A nanobody against a response regulator receiver domain from Ekhidna

The target, a response regulator receiver domain-containing protein from Ekhidna: MNSKVIGLVDDEEVFHWLVESNVKMINDGCKFLSFFNGEEILNYLRSSPAVIPNILLLDLNMPVCSGWRFLENYANSAVKTEMDIYILSSSIDPEDKVRAKNFSIVREFVSKPISSDFLKRALNRFS

The starting nanobody: DVQLQASGGGSVQAGGSLRLSCVASQNLSSEFFLGWYRQVPGSQRERVALIYEDLINYAGSVEGRFTISRDNAKNSIYLQMNNLKPEDSAVYYCRAVRSKSYWGQGTQVTVSS

Predicted complex (target, then binder):
């Protein structure tokens, strides 16, 4: 079975450290990809050969390139849409939920900070 | 809002020790990332130590010499700094992160050779 790939897009370094640490404990064969804004992941996905994450944890509120700007650019691109996207938020705004329905690739809203239980559930979908 | 008050800095000779303290204005639950950062003038702040639940991380340059700890009853975070070197001289800031990031005002550490 090919290794699973999980990516995090978040401008706050502590969440990258937490997610990477937990992913390694849950499944040491899973690759973790770290992006600190929407521009970084867009540039990555446009490069060749890019490994497409199976799961992307995407923060919406980032200063350089927001999660919404990422979603709009990715949804309109010719790139494969195999990626399941989980939206990360400190509070869940009903207007954001309505807006996110325009993106079929968005699977779920998740509260920050991300728990190890959530990561187990998300990764187990590929077992 | 969380307010953080850092203290314990000072001047010490190389090889010496200092203990930094940071007191929070409210209870710091297990949901907070707690840490110490440092900054030399003209450089960006760098992470020195981070604690979240049972997980602890240290910068490579301080591992084995510095110890981060917390006392939930006192709403406090500590940094025990042993075997100090001149390159450890900096302003040290405590930080608490949950939905937002909160910073202490900083405390100066000066290590003379």
């Amino acid at each position: 079975m090919n290794s699973k790939v999980i990516g995090l897009v978040d401008d706050e370094e502590v969440f990258h450290w937490l997610v990477e640490s937990n992913v390694k404990m849950i499944n040491d064969g899973c690759k973790f990809l770290s992006f600190f804004n929407g521009e970084e992941i867009l540039n990555y996905l446009r490069s060749s050969p890019a490994v497409i994450p199976n799961i992307l944890l995407l923060d919406l509120n980032m200063p350089v390139c927001s999660g919404w700007r990422f979603l709009e650019n990715y949804a309109n691109s010719a790139v494969k849409t195999e990626m399941d996207i989980y939206i990360l938020s400190s509070s869940i705004d009903p207007e954001d939920k309505v807006r996110a329905k325009n993106f079929s690739i968005v699977r779920e809203f998740v509260s920050k900070p991300i728990s190890s239980d959530f990561l187990k559930r998300a990764l187990n979908r590929f077992s | 809002d969380v307010q953080l008050q850092a203290s314990g800095g000072g001047s010490v000779q190389a090889g010496g020790s200092l203990r930094l303290s940071c007191v929070a204005s409210q209870n710091l639950s297990s949901e907070f990332f707690l840490g110490w950062y440092r900054q030399v003038p003209g450089s960006q702040r760098e992470r020195v130590a981070l604690i979240y639940e049972d997980l602890i991380n240290y910068a490579g340059s301080v591992e084995g010499r510095f110890t981060i700890s917390r006392d939930n009853a006192k709403n406090s975070i500590y940094l025990q700094m042993n075997n100090l070197k001149p390159e450890d001289s900096a302003v040290y800031y405590c930080r608490a992160v949950r939905s937002k990031s909160y910073w202490g005002q900083g405390t100066q550490v000066t290590v003379s050779s």

The site centres on a target helix carrying V14, F15, W17 and L18, with the acidic E12 and E13 at one end and S21, N22 and M25 farther along. Beside it lie the target's S90 and the stretch from K112 to S116. Numbering runs sequentially along each chain and follows no antibody scheme. All structures and binding outcomes here are computed predictions, and none comes from an experiment.

At the start, the nanobody's F33 in CDR1 lies against the target's V14, F15, W17, L18 and P113. In CDR2, L50, Y52, L55 and N57 gather around the target's W17, while V97 in CDR3 meets E12 and V14. The nanobody's R47 and R95 pair with the acidic patch, and its Y37 hydrogen-bonds to E13. Each trial mutates the reference, meaning the best nanobody so far, and is compared with it.

Trial 1 is V97I, which adds a methyl group to the CDR3 valine resting on the target's E12 and V14. It is predicted to diminish binding. The isoleucine keeps V14 but loses E12, so in these surroundings the extra bulk seems to buy no new packing. The starting design remains the reference.

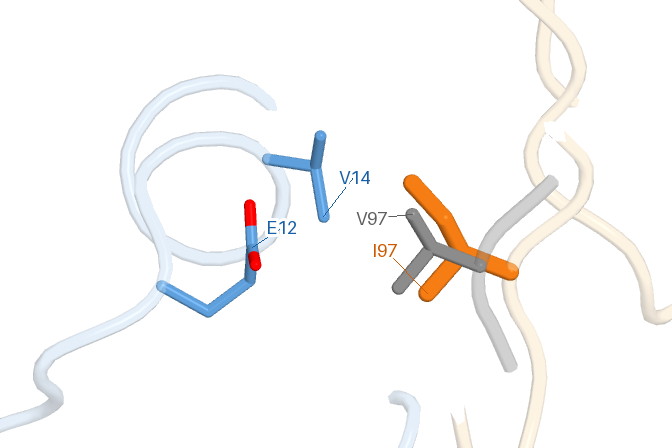
V97I beside the target's E12 and V14, with the old side chain in gray, the new one in orange and target residues in blue. Each close-up shows one of several predicted models, with close polar atoms joined by dashes; the description keeps to bonds found in a majority of the models.

Trial 2 combines F32W/D54E/S99G. Neither F32 in CDR1 nor D54 in CDR2 holds a lasting contact with the target, and S99 in CDR3 only grazes the target's S90. Predicted binding falls sharply, and the nanobody cannot be placed with confidence. The old contacts do not explain this, and no single mutation can be blamed.

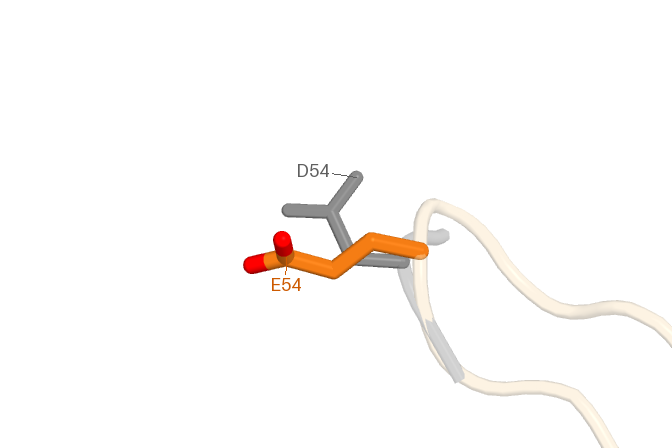
D54E, with the variant laid onto the earlier pose and no target residue near enough to draw.

Trial 3, E31D/F33L/R98Y, shrinks the central phenylalanine and changes two peripheral residues: E31 brushes the target's P113, and R98 brushes F15 and P113. Predicted binding is essentially unchanged, so the reference stands. L33 retains only F15 and P113, while D31 and Y98 stay at the margin. The nanobody's Y37 loses its bond to E13 and Y52 leaves W17, but E53 gains a hydrogen bond to the target's S116 and L55 reaches S21. Gains and losses may roughly cancel.

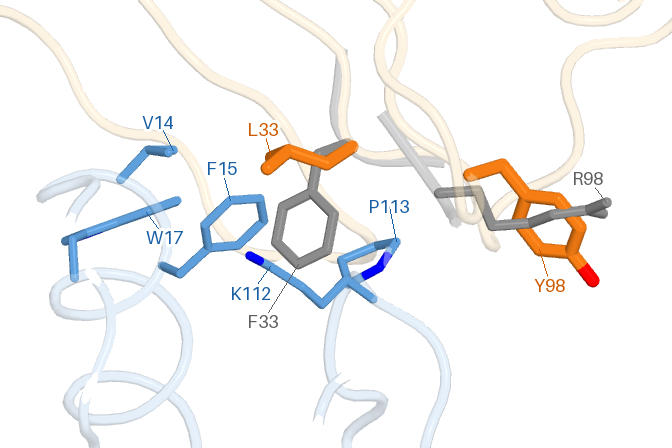
F33L and R98Y near the target's V14, F15, W17, K112 and P113, with the old binder laid onto the new pose.

In trial 4, F32Y/R98D/S99D adds a hydroxyl to the noncontacting F32 and puts acids where R98 and S99 skim the target. The set is predicted neither to boost nor to diminish binding appreciably, and is not kept. None of the new side chains engages the target steadily. The pose shifts, costing Y37 and R47 their bonds to the target's E13, while R47 settles against W17 and L50 against L18. Those polar bonds appear to be replaceable.

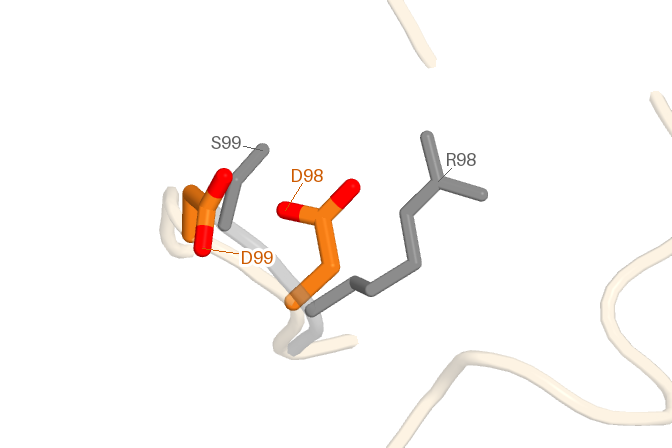
R98D and S99D, with the old binder laid onto the new pose and no target residue near enough to draw.

Trial 5 makes R98F alone, replacing the arginine that lightly touches the target's F15 and P113. The prediction is for diminished binding. The ring does rest on P113, as aromatic rings often do on proline, so the contacts leave the loss unexplained. Nor is a positive charge here clearly required, since trials 3 and 4 removed it in combination at little net cost.

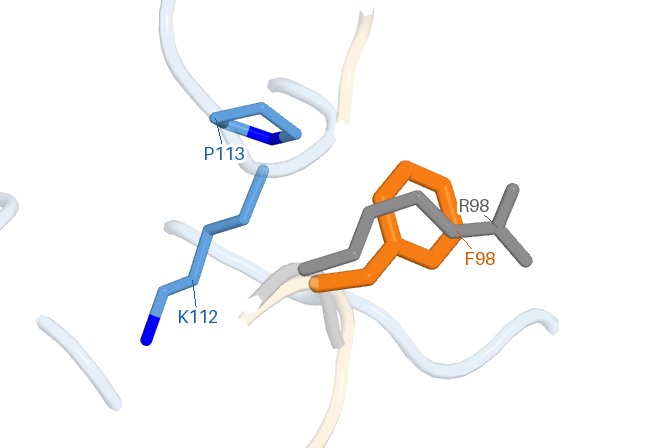
R98F next to the target's K112 and P113.

Trial 6, L55I, moves the branch point of a CDR2 leucine that leans on the target's W17. This is predicted to diminish binding severely, and no reliable pose emerges. The two side chains have the same size and similar hydrophobicity, which points to shape: branching next to the backbone may suit neither the loop nor the helix it faces.

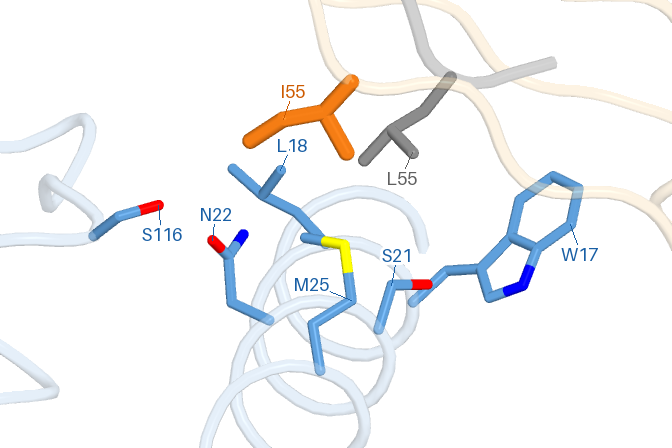
L55I among the target's W17, L18, S21, N22, M25 and S116.

Trial 7 puts an aromatic ring in place of the same W17-facing leucine, with L55F. A large drop in binding is predicted. The pose shifts and F55 lodges among the target's L18, N22, I114, S115 and S116, while the nanobody's F33 and Y52 both come off W17. The ring apparently finds room only at the expense of packing on the tryptophan.

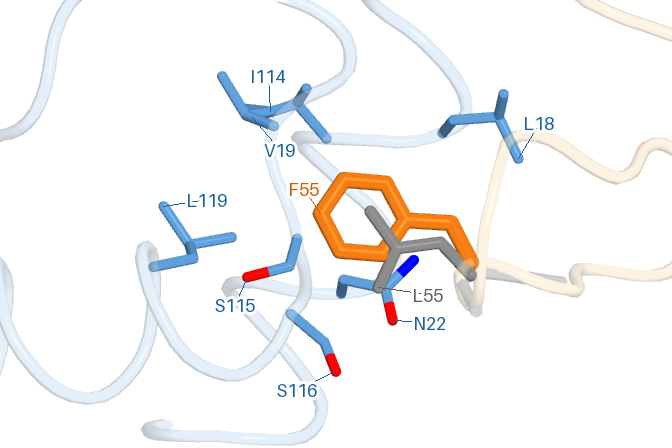
F55 of L55F near the target's L18, N22 and I114 to S116, with the old binder laid onto the new pose.

Trial 8 is L55M/R95Y/S99L. It replaces the leucine on the target's W17, the arginine salt-bridged to E12 and E13, and the serine near S90. Together they are predicted to diminish binding greatly. M55 touches W17 and L18, and L99 meets S90, but Y95 offers only a hydrogen bond to E12, and the nanobody's V97 loses E12 and V14. Removing the charge opposite an acidic patch is a plausible cause, though it is not isolated here.

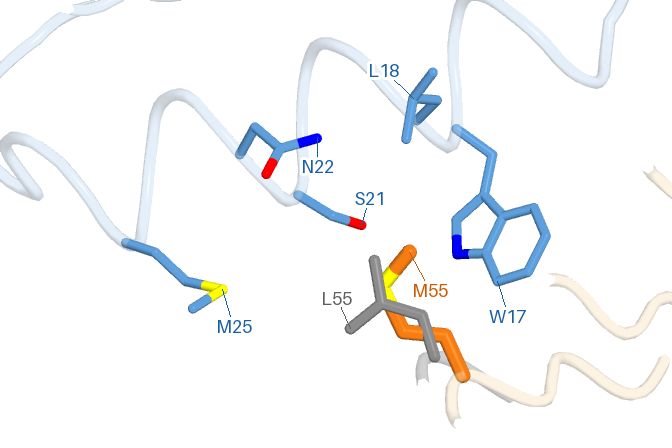
L55M beside the target's W17, L18, S21, N22 and M25.

With trial 9, L55W, the leucine against the target's W17 becomes a tryptophan. Binding is predicted to diminish, though less than with phenylalanine. In a shifted pose, the indole lies among the target's L18, V19, N22, I114 to S116 and L119. Again the nanobody's F33 and Y52 leave W17, and Y37 loses E13. The broader burial may repay part of the cost of moving, but the reference keeps its leucine.

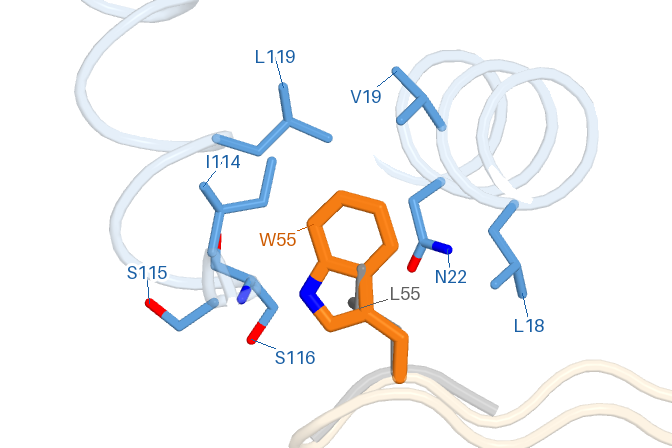
L55W near the target's L18, V19, N22, I114 to S116 and L119, with the old binder laid onto the new pose.

Trial 10, S99T, adds a methyl group to the serine at the edge of the target's S90. It leaves predicted binding about where it was and is not adopted. Threonine sits more firmly against S90, but a small contact with a polar loop residue is probably worth little.

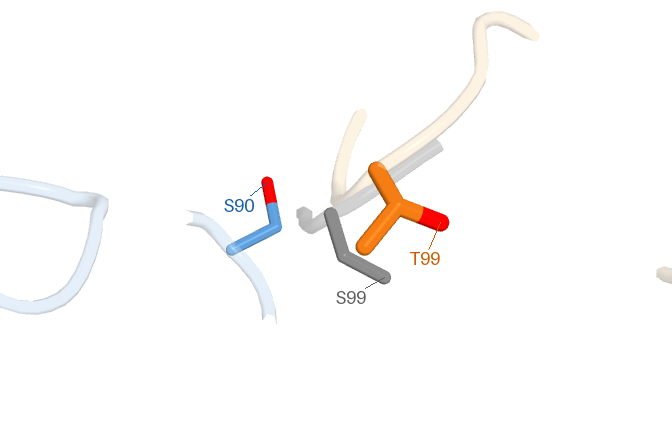
S99T next to the target's S90.

Trial 11 brings together Y52W/R95Y/R98W. Y52 lies on the target's W17 and L18, R95 pairs with E12 and E13, and R98 skims F15 and P113. The combination is predicted to diminish binding drastically, with no dependable placement on the target. Crowding and the lost charge could both contribute. R95Y is shared with trial 8, which adds suspicion without settling the matter.

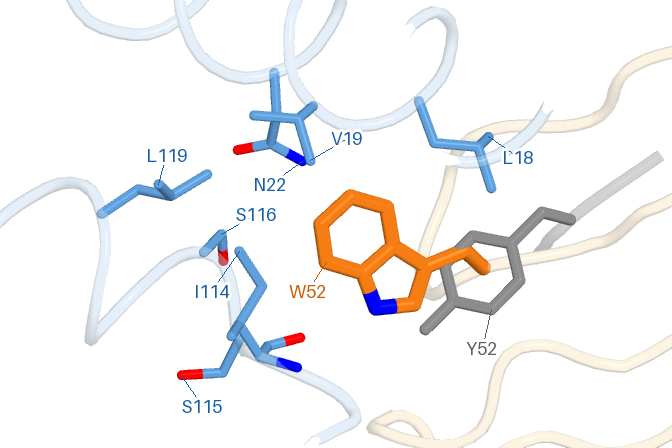
Y52W near the target's L18, V19, N22, I114 to S116 and L119.

Trial 12 is I56L, at a CDR2 residue that has only a glancing contact with the target's W17. Predicted binding holds level, and the reference is unchanged. Leucine grazes W17 just as isoleucine did, suggesting that the branching pattern matters much less here than at position 55.

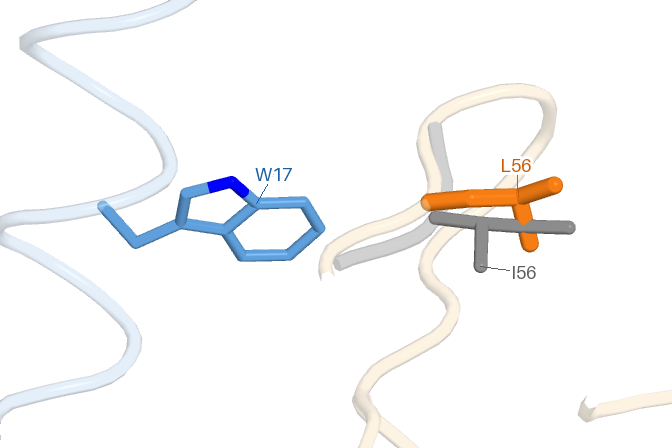
I56L beside the target's W17.

Trial 13, I56A, trims that same peripheral isoleucine to a methyl group. This is predicted to diminish binding. The pose shifts, the backbone of A56 hydrogen-bonds to the target's N22, and the nanobody's Y37 and R47 let go of E13. Trial 4 absorbed a similar rearrangement, so that alone is a poor explanation. A bulky side chain here may instead support the CDR2 loop.

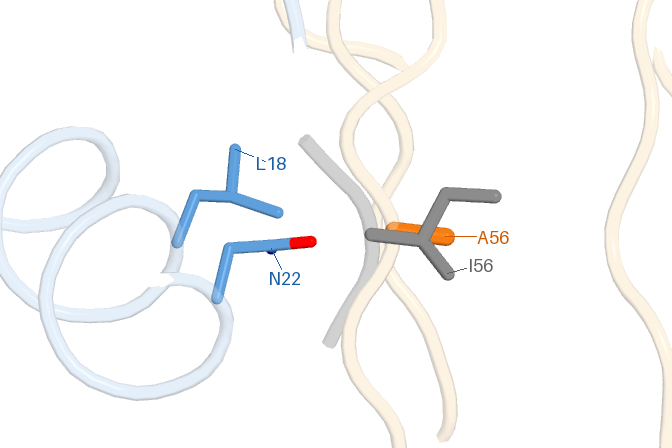
I56A near the target's L18 and N22, with the old binder laid onto the new pose.

In trial 14, Y52K exchanges the ring lying on the target's W17 and L18 for a flexible, charged chain. Predicted binding drops steeply, and the pose becomes uncertain. Lysine presumably makes a poor cover for this nonpolar surface, where its charge would be costly to bury.

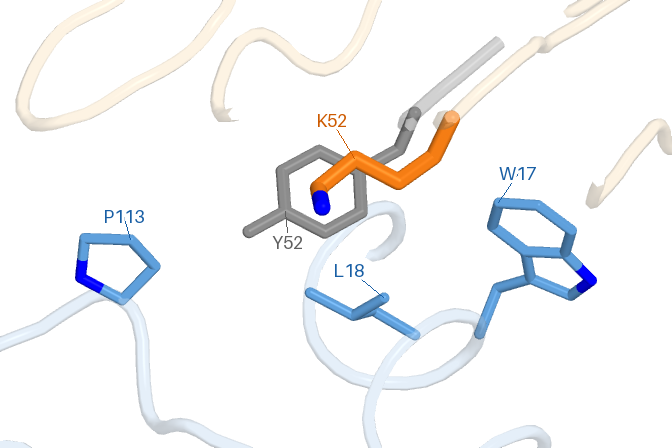
Y52K facing the target's W17, L18 and P113.

Trial 15 replaces the same tyrosine, on the target's W17 and L18, with a hydrophobic branched residue, Y52I. It too is predicted to diminish binding heavily, leaving no trustworthy pose. Hydrophobicity alone therefore seems insufficient. Both lysine and isoleucine lack a flat ring, which may be what this position needs.

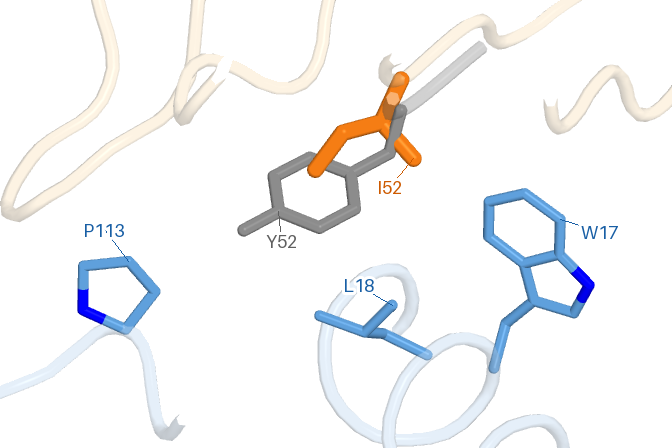
Y52I facing the target's W17, L18 and P113.

Trial 16, F33I/L50F/N57L, reworks the central phenylalanine, the leucine on the target's V14 and W17, and the asparagine on W17. Diminished binding is predicted. I33 touches F15, L18 and P113, F50 keeps the old partners, and L57 extends to L18 and S21. However, the pose shifts, drawing the nanobody's Y52 and L55 off W17 and V97 off V14. The new packing seems to displace existing contacts, though the mutations cannot be judged separately.

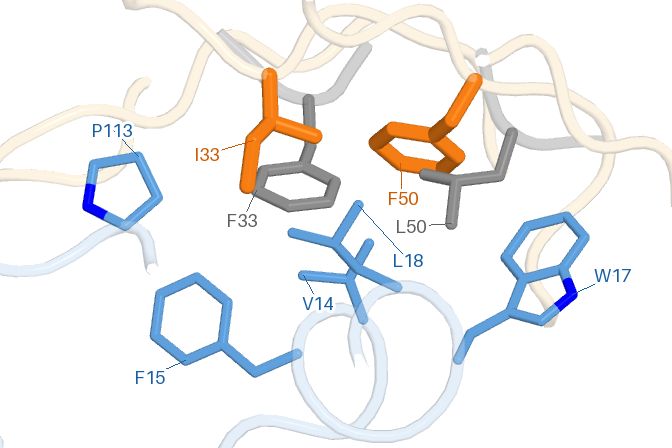
F33I and L50F against the target's V14, F15, W17, L18 and P113.

Trial 17 is F33L/V97I/S99G, changing the phenylalanine spread across the target's helix and P113, the valine on E12 and V14, and the serine near S90. It is predicted to boost binding, and all three mutations pass into the new reference. L33 sits on the target's V14 and P113, I97 takes up F15, and G99 forms a main-chain hydrogen bond with the backbone of K112. The nanobody's Y52 trades W17 for S115, E53 bonds to S116 and L55 reaches S21, while Y37 loses E13.

The smaller residue at 33 may make room for the larger one at 97, and glycine may let CDR3 approach the target's backbone. The credit belongs to the set: V97I alone diminished predicted binding, and the other two had appeared only in combinations that brought no gain.

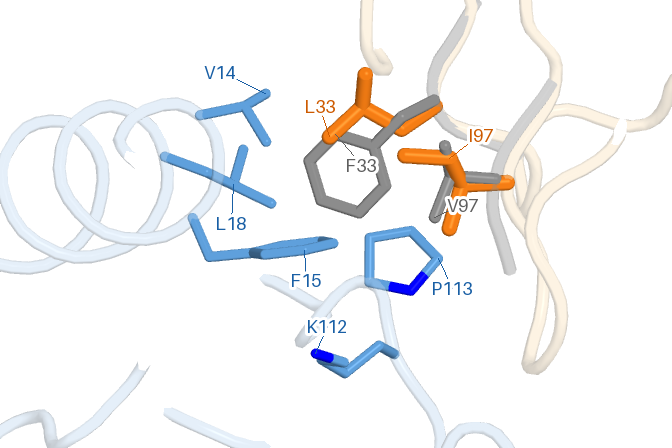
F33L and V97I near the target's V14, F15, L18, K112 and P113, with the old binder laid onto the new pose.

Trial 18 makes Y52H in this new reference, where the tyrosine lies against the target's L18, P113 and S115. The mutation is predicted to boost binding further and is kept. Histidine retains L18 and P113, and the neighbouring E53 gains a hydrogen bond to the backbone of the target's S116. A smaller ring may preserve flat packing while letting CDR2 settle closer. That fits the results with lysine and isoleucine, although those were made in the starting design.

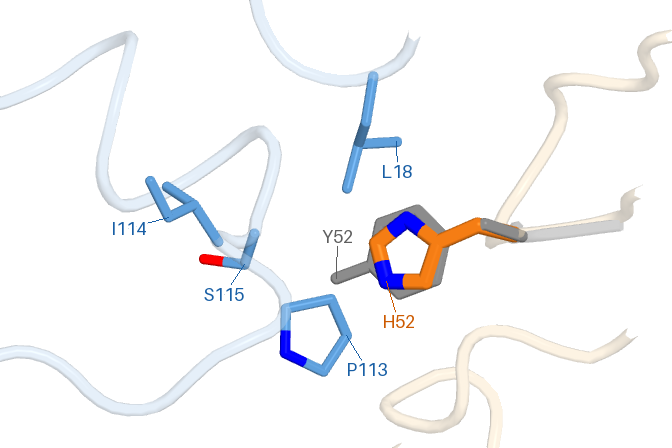
Y52H beside the target's L18, P113, I114 and S115.

The best design overall is thus F33L/Y52H/V97I/S99G, which has a confidently modelled interface and is predicted to bind far better than the start. Its sequence: DVQLQASGGGSVQAGGSLRLSCVASQNLSSEFLLGWYRQVPGSQRERVALIHEDLINYAGSVEGRFTISRDNAKNSIYLQMNNLKPEDSAVYYCRAIRGKSYWGQGTQVTVSS

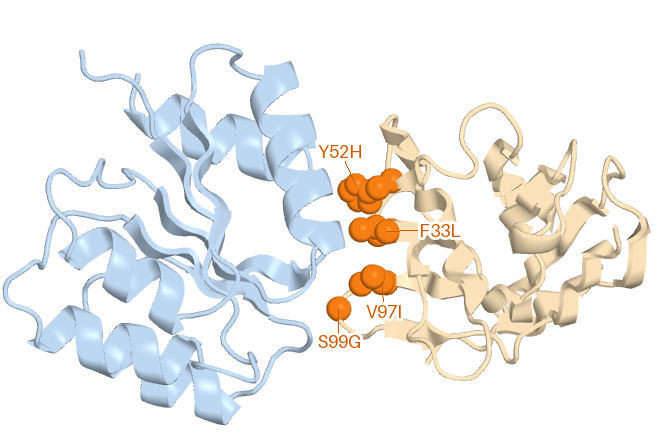
The final complex, with the target in pale blue, the nanobody in pale orange and the side chains that differ from the start as orange spheres.

For this target, the predictions favor closely fitted hydrophobic packing bordered by polar anchors. Leucine at nanobody position 33 and isoleucine at 97, introduced together with glycine at 99, cover the target's V14, F15 and P113. L50, L55 and N57 surround the target's W17, with L55 extending to S21 and M25, and leucine fares best of the residues tried at 55. Position 52 appears to want a compact flat ring, preferably histidine, over the target's L18 and P113, and position 56 a bulky aliphatic residue.

At the borders, the favored design keeps R95 paired with the target's E12, uses E53 to hydrogen-bond to S116, and joins the backbones of G99 and K100 to those of the target's K112 and S90. The predictions argue against isoleucine or aromatic rings at 55, lysine or isoleucine at 52, alanine at 56, phenylalanine at 98, isoleucine at 97 on its own and, less certainly, giving up R95. Larger side chains repeatedly add contacts without improving predicted binding, so fit to this surface seems to count for more than bulk.